Side-chain substitutions in a minibinder against the acyl carrier protein DpsG

The target is the anthracycline acyl carrier protein DpsG from Streptomyces peucetius.

Target sequence: MAELSLAELREIMRQSLGEDEVPDLADADTVTFEDLGLDSLAVLETVNHIERTYGVKLPEEELAEVRTPHSMLIFVNERLRAAA

Starting binder sequence: SAELFRFLRRLSEEKYNGLRELILRVENEEGRRYILSLLDGKHERLSRYIAATIELVENDPGISEEEIEEKAREITDTLAANKERINKLIAAQ

In silico complex, binder last:
């Protein structure tokens, strides 16, 4: 069962949003998506891509508290583990 | 209802064109290309969201006024966020 890494999240974001919009997430454990210049629609597209890639449901209403790349990894991986 | 989102689509196109004109005045070629690429990506994403919203509203007669208002706010908040981000990048050039 796959588990999403920070490097994989960055690649998904690059594929979903374009290379110019995605900074290096390795330095972004504590910064918000807003600090990185990513609006809520960009975050939603990333989540939709993850759903398609991993075959998991990531309810939009639960995303309100997902504000950092690190919290996104936690959010996604908890659901991947639950699906296993 | 759907007419609201068609209005917001037209507004989005007008805001896009205005920001594009401002970006084209940036003298730094690399900065100009970078900012244009960002604007185009953000506009395309917003345009897809608006189009999907129009389809939803036209095909779901039971959609609530609260849900319609939420989608409209998401669009206007995104327009404002895009404008702020692009203007900030222009100013940094």
């Amino acid at each position: 069962m796959a588990e999403l890494s920070l490097a994989e999240l960055r690649e998904i974001m690059r594929q979903s949003l374009g290379e110019d919009e995605v900074p290096d997430l390795a330095d972004a454990d504590t910064v918000t998506f807003e600090d990185l210049g990513l609006d809520s629609l960009a975050v939603l597209e990333t989540v939709n891509h993850i759903e398609r890639t991993y075959g998991v449901k990531l309810p939009e209403e639960e995303l309100a508290e997902v504000r950092t790349p690190h919290s996104m990894l936690i959010f996604v991986n908890e659901r991947l583990r639950a699906a296993a | 209802s759907a007419e609201l989102f068609r209005f917001l689509r037209r507004l989005s196109e007008e805001k896009y064109n205005g920001l594009r004109e401002l970006i084209l005045r940036v003298e730094n070629e690399e900065g100009r290309r970078y900012i244009l690429s960002l604007l185009d990506g953000k506009h395309e994403r917003l345009s897809r969201y608006i189009a999907a919203t129009i389809e939803l509203v036209e095909n779901d007669p039971g959609i609530s006024e609260e849900e319609i208002e939420e989608k409209a706010r998401e669009i206007t908040d995104t327009l404002a966020a895009n404008k702020e981000r692009i203007n900030k990048l222009i100013a940094a050039q």

All structures and outcomes described here are computational predictions, and none has been tested experimentally.

1. The variant p.Tyr34Gly + p.Arg45His ranks lower than the starting design, which remains the parent, the best design so far. In the parent's second helix, Tyr34 rests against target Asp20, while Arg45 forms a salt bridge with target Glu21 and lies against Leu41, Ala42 and Glu45. The variant cannot be placed reliably on the target, and the effects of its mutations cannot be separated.

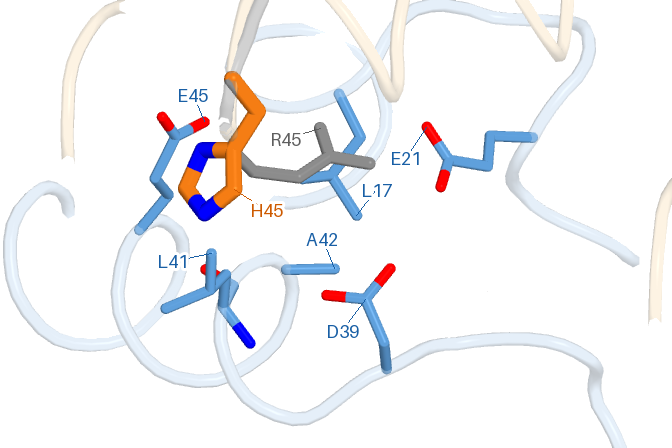
Mutation p.Arg45His overlaid on the parent's pose, with the old side chain gray, the new one orange, and target residues including Glu21 and Leu41 blue. Throughout, dashed lines are the polar contacts of just the one model drawn; the text goes by what most predictions agree on, which may be fewer bonds.

2. Predicted affinity decreases with p.Thr78Asp. Thr78, in the binder's third helix, touches target Leu41, and no dependable binding mode emerges for the variant. A carboxylate is probably a poor neighbour for that hydrophobic side chain and for nearby target Asp39.

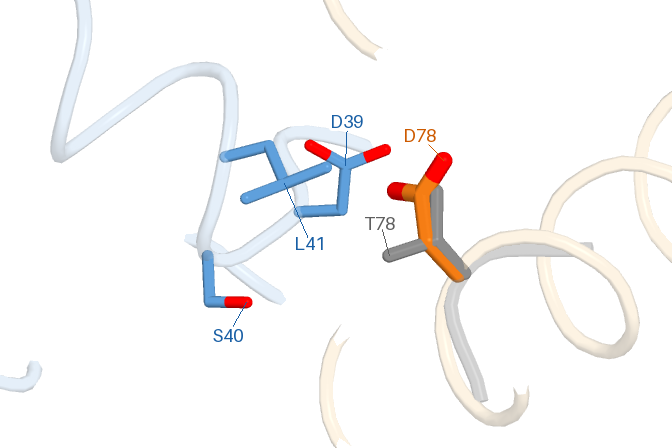
Mutation p.Thr78Asp beside target Asp39, Ser40 and Leu41.

3. The mutation p.Leu46His is predicted to be harmful. Leu46 of the binder's second helix makes a hydrophobic contact with target Leu41. The variant's placement is uncertain, but a polar imidazole plausibly covers that leucine less well than an aliphatic side chain.

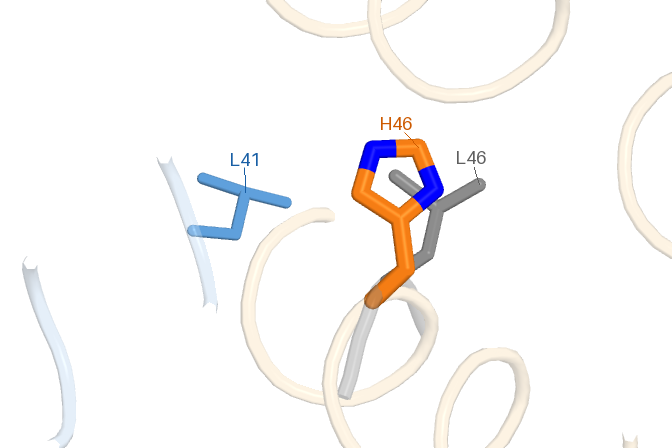
Mutation p.Leu46His overlaid on the parent's pose, with target Leu41.

4. With p.Glu84Arg, predicted affinity increases greatly, and this variant becomes the parent. Glu84 in the binder's third helix has no persistent partner, whereas arginine forms a salt bridge with target Glu34, so the charge reversal appears to suit this acidic surface. Binder Arg45 also gains a salt bridge to target Asp39, which binder Thr78 now touches, although binder Glu74 comes near the similarly charged target Glu60.

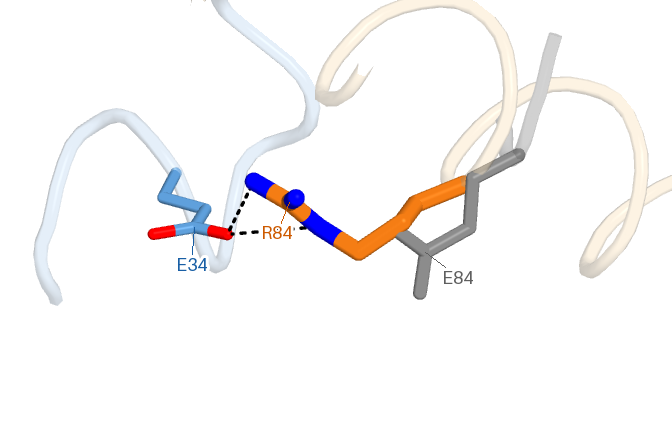
Mutation p.Glu84Arg beside target Glu34.

5. The variant p.Arg45Glu ranks far lower. The parent's Arg45 pairs with target Glu21 and Asp39 and lies across target Leu41, Ala42 and Glu45. No reliable complex is obtained with glutamate, which would presumably be repelled by the carboxylates that attract arginine.

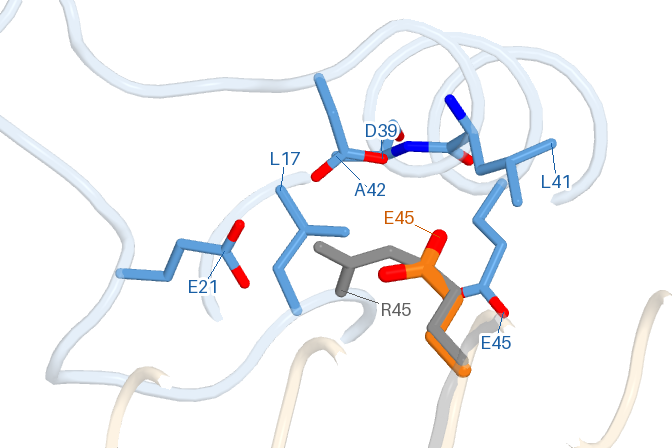
Mutation p.Arg45Glu overlaid on the parent's pose, with target Glu21, Asp39 and Glu45.

6. Together, p.Lys42Arg + p.Thr78Ala are expected to reduce affinity sharply. Lys42, in the binder's second helix, forms salt bridges with target Glu21 and Asp39 and a hydrogen bond to the Gly37 backbone; binder Thr78 meets target Asp39 and Leu41. The variant's binding geometry is unresolved. Arginine may fit the lysine site poorly, or alanine may cover too little surface, but neither mutation is tested alone.

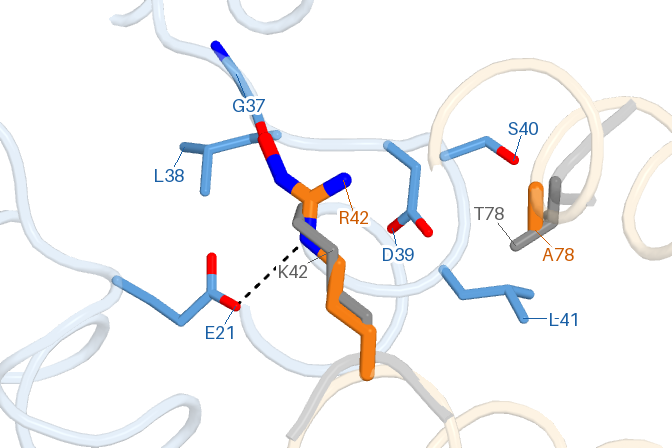
Mutations p.Lys42Arg + p.Thr78Ala with target Glu21, Gly37, Asp39 and Leu41.

7. A large decrease in predicted affinity follows p.Leu38Tyr. From the binder's second helix, Leu38 leans on target Asp20 and Glu21. The longer, more rigid tyrosine may not fit there, although without a trustworthy model of the complex this remains an inference.

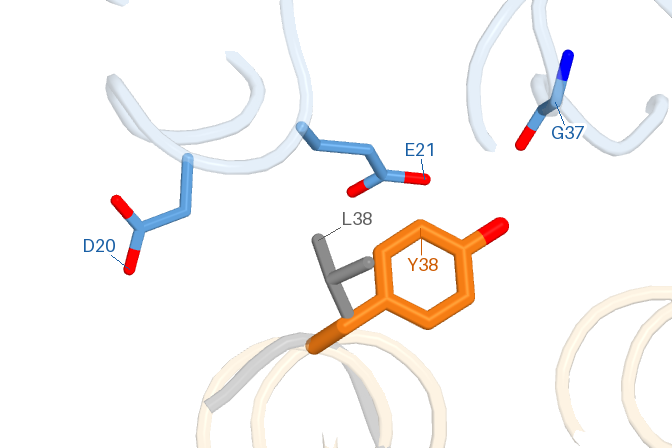
Mutation p.Leu38Tyr overlaid on the parent's pose, with target Asp20, Glu21 and Gly37.

8. The mutation p.Ala81Gln is predicted to be helpful and is carried forward. Ala81, in the binder's third helix, only grazes target Asp39. Glutamine reaches far enough to lie against it and to hydrogen-bond with the backbone and side chain of target Ser40. These amide interactions seem to outweigh the lost hydrogen bond between binder Glu74 and that serine.

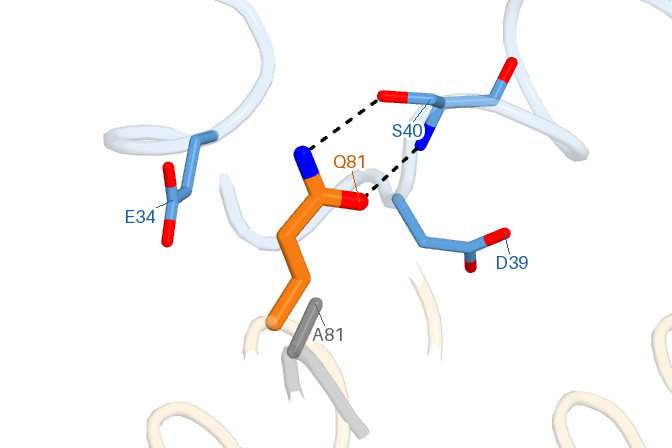
Mutation p.Ala81Gln beside target Glu34, Asp39 and Ser40.

9. Against this new parent, p.Lys42Asn ranks far lower. Binder Lys42 links target Glu21, Asp39 and the Gly37 backbone, and the variant has no well-defined position on the target. Asparagine is neutral and shorter, so it cannot form the salt bridges and may not reach the backbone.

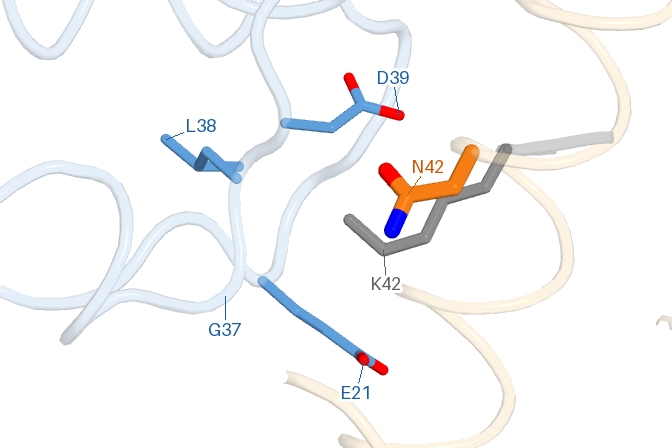
Mutation p.Lys42Asn beside target Glu21, Gly37 and Asp39.

10. Predicted affinity decreases steeply with p.Arg45Lys. Although the positive charge is retained, no convincing complex results. Binder Arg45 probably depends on its broad, planar guanidinium group to engage target Glu21 and Asp39 together while lying over Leu41, which lysine's compact amine may be unable to imitate.

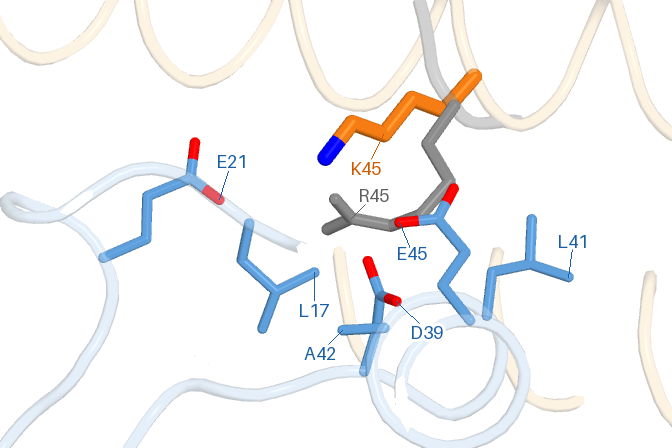
Mutation p.Arg45Lys beside target Glu21, Asp39 and Leu41.

11. The mutation p.Thr78Tyr is predicted to be very harmful. Binder Thr78 sits against target Asp39 and Leu41, where an aromatic ring may cause crowding, though the variant's own contacts cannot be established. Taken with the aspartate result, this suggests a site suited to a compact, uncharged residue.

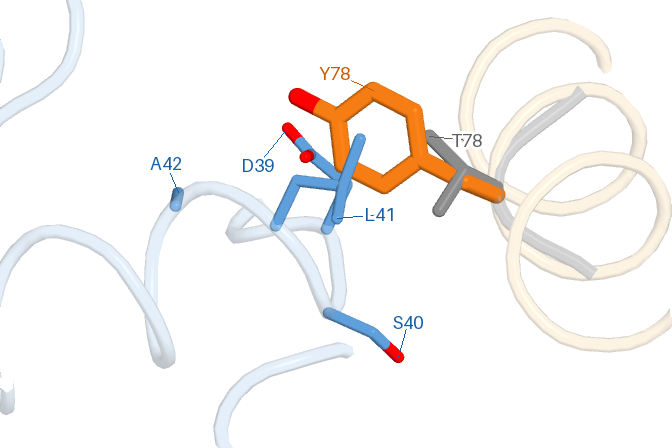
Mutation p.Thr78Tyr overlaid on the parent's pose, with target Asp39, Ser40, Leu41 and Ala42.

12. Predicted affinity is essentially unchanged by p.Glu74His, and the parent is kept. In the binder's third helix, histidine preserves the contact with target Leu41 and replaces a like-charge approach to target Glu60 with packing and a hydrogen bond. Binder Tyr49 and Gln81 gain contacts with target Leu44 and Glu34, respectively, but binder Ser37 loses its hydrogen bond to target Asp20. These changes may offset one another.

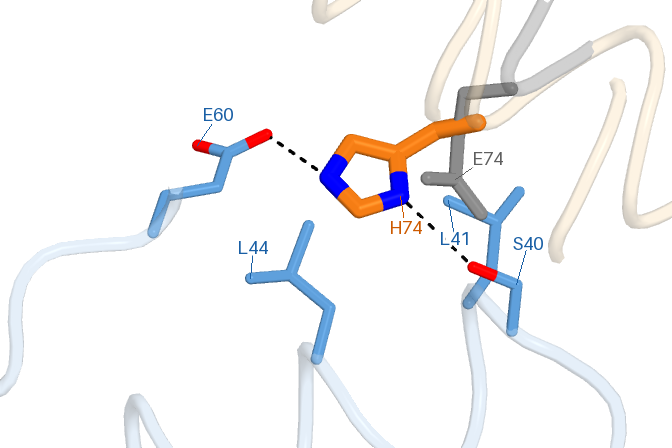
Mutation p.Glu74His beside target Ser40, Leu41, Leu44 and Glu60.

13. The variant p.Asn82Ala ranks far lower. Asn82, in the binder's third helix, merely brushes target Asp39, and alanine makes no lasting contact, so the local change does not explain an effect this large. Elsewhere, binder Lys42 loses its packing and salt bridge with target Glu21, and binder Leu38 leaves target Asp20. Binder Arg45 gains a salt bridge to target Glu45, and binder Glu74 a hydrogen bond to target Ser40. The asparagine may help to position the interface indirectly.

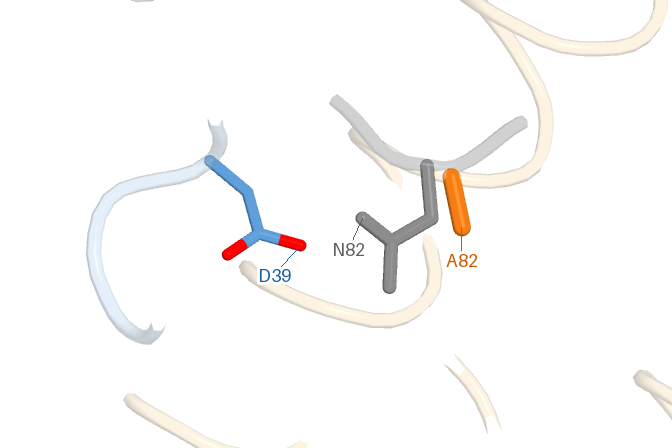
Mutation p.Asn82Ala beside target Asp39.

14. The mutation p.Ser37Tyr is expected to reduce affinity. Ser37, in the binder's second helix, hydrogen-bonds to target Asp20, whereas tyrosine only rests against it. Binder Leu38 loses its packing with target Asp20 and Glu21, as does binder Lys42 with Glu21, suggesting that the ring displaces this part of the helix. New contacts from binder Arg45 and Gln81 to target Glu45 and Glu34 apparently fail to compensate.

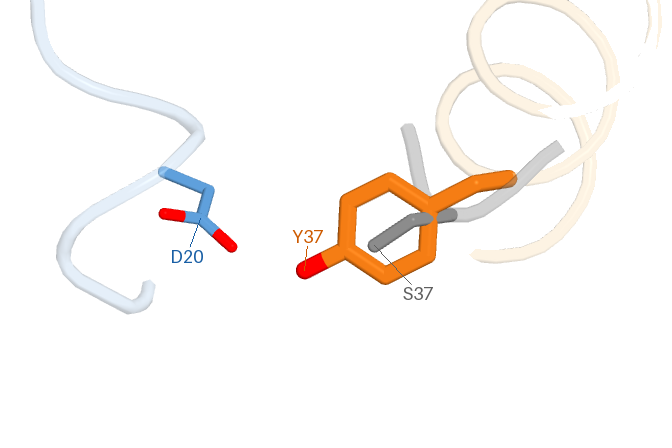
Mutation p.Ser37Tyr beside target Asp20.

15. For p.Lys42Asn + p.Gln81Lys, predicted affinity decreases greatly. The binder gives up both the lysine that pairs with target Glu21 and Asp39 and the amide that bonds to target Ser40, and its placement becomes unreliable. Because p.Lys42Asn alone is already predicted to be very harmful, the result shows only that lysine at position 81 does not rescue it.

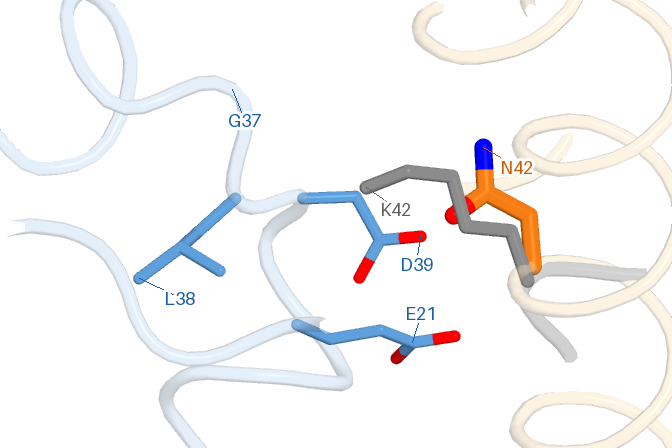
Mutation p.Lys42Asn in the double variant, with target Glu21, Gly37 and Asp39.

16. The variant p.Arg45Ile ranks much lower than the parent. No credible bound arrangement is found. Isoleucine could in principle offer hydrophobic surface to target Leu41, but it cannot replace the arginine's salt bridges with target Glu21 and Asp39.

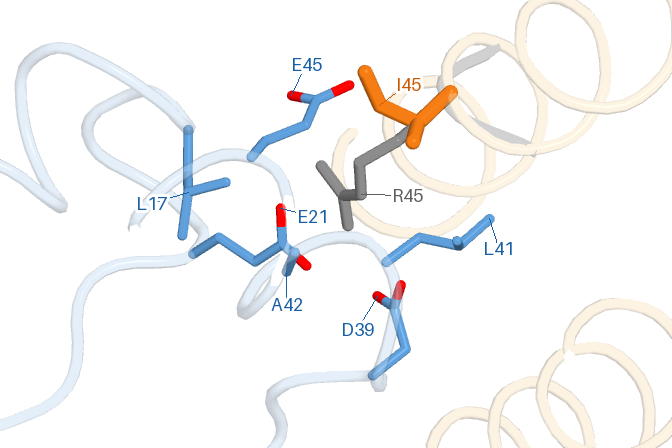
Mutation p.Arg45Ile overlaid on the parent's pose, with target Glu21, Asp39 and Leu41.

17. A large reduction in affinity is expected from p.Tyr49Met. Tyr49, in the binder's second helix, lies against target Leu41, while the methionine variant's contacts are indeterminate. Since methionine is also hydrophobic, the ring's rigid shape or its hydroxyl probably matters.

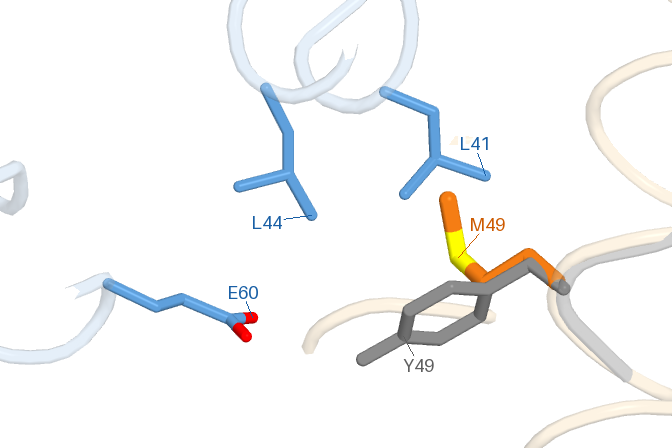
Mutation p.Tyr49Met overlaid on the parent's pose, with target Leu41, Leu44 and Glu60.

18. The mutation p.Arg45Asn is predicted to be strongly harmful. The complex is again poorly defined, and a short, neutral amide is unlikely to span target Glu21 and Asp39. Every replacement tried at binder position 45 is consistent with a need for arginine's combination of reach, charge and shape.

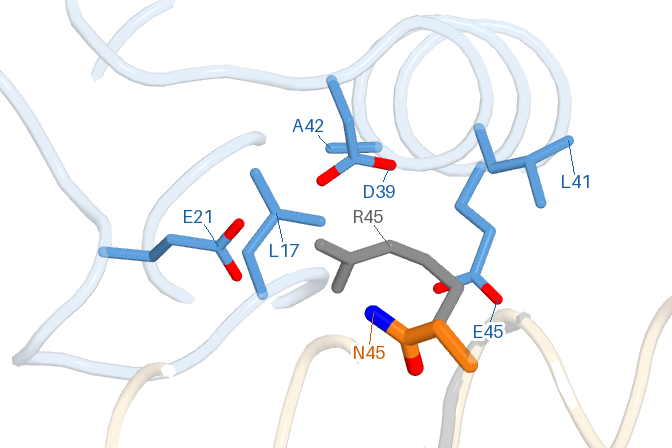
Mutation p.Arg45Asn overlaid on the parent's pose, with target Glu21, Asp39 and Leu41.

19. Predicted affinity increases with p.Glu70Arg + p.Glu74Ser, and both mutations are retained. In the parent, both third-helix glutamates lie near target Glu60. Binder Arg70 now touches target Glu61, while binder Ser74 makes only marginal contact with target Leu41 and Glu60. That same Glu60 gains a salt bridge from binder Lys71 and a hydrogen bond from binder Tyr49, which also reaches target Leu44. Relief of charge repulsion is a plausible cause, but neither mutation can be credited alone.

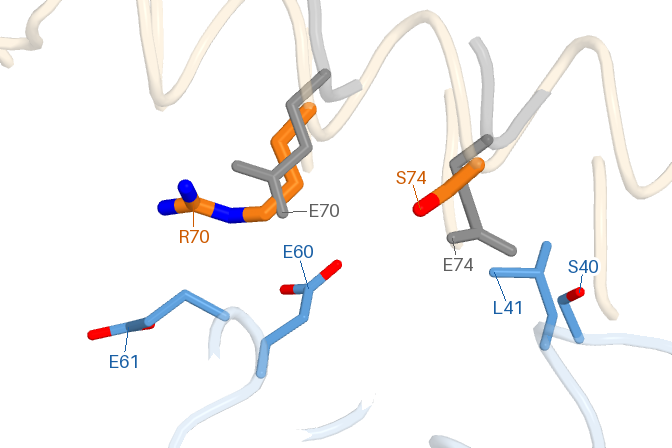
Mutations p.Glu70Arg + p.Glu74Ser with target Ser40, Leu41, Glu60 and Glu61.

The best design overall carries p.Glu70Arg + p.Glu74Ser + p.Ala81Gln + p.Glu84Arg. It ranks far higher than the starting design, and its interface is predicted with confidence.

Final binder sequence: SAELFRFLRRLSEEKYNGLRELILRVENEEGRRYILSLLDGKHERLSRYIAATIELVENDPGISEEEIERKARSITDTLAQNKRRINKLIAAQ

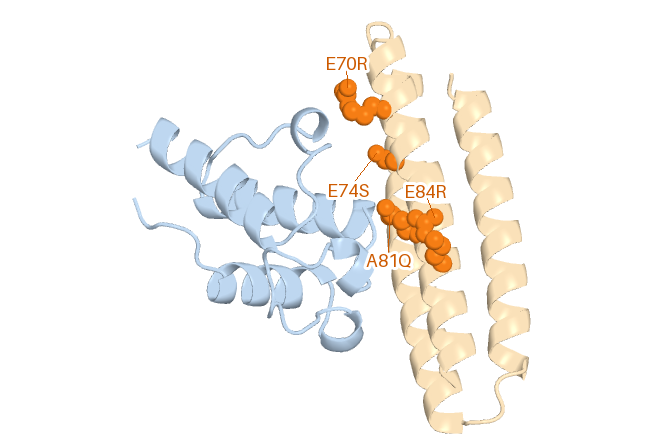
The final complex, with the target pale blue, the binder pale orange, and side chains that differ from the start as orange spheres.

The predictions favor a binder that surrounds target Leu41 with nonpolar surface and meets the neighbouring carboxylates with positive charge. On the binder's second helix, this means lysine at 42 and specifically arginine at 45, both engaging target Glu21 and Asp39. Leucine at 46 and tyrosine at 49 cover target Leu41, and leucine at 38 rests on target Glu21. Binder Arg48 pairs with target Glu45, although its contribution is untested.

On the third helix, the predictions favor a compact threonine at 78, glutamine at 81 to hydrogen-bond with target Ser40, and arginine at 84 opposite target Glu34. Asparagine at 82 is preferred to alanine despite its minimal contact, and arginine at 70 with serine at 74 is favored as a pair. The predictions argue against acidic residues facing the target's carboxylates, bulky rings at binder positions 37, 38 and 78, and the assumption that preserving charge or hydrophobicity is enough to preserve a contact.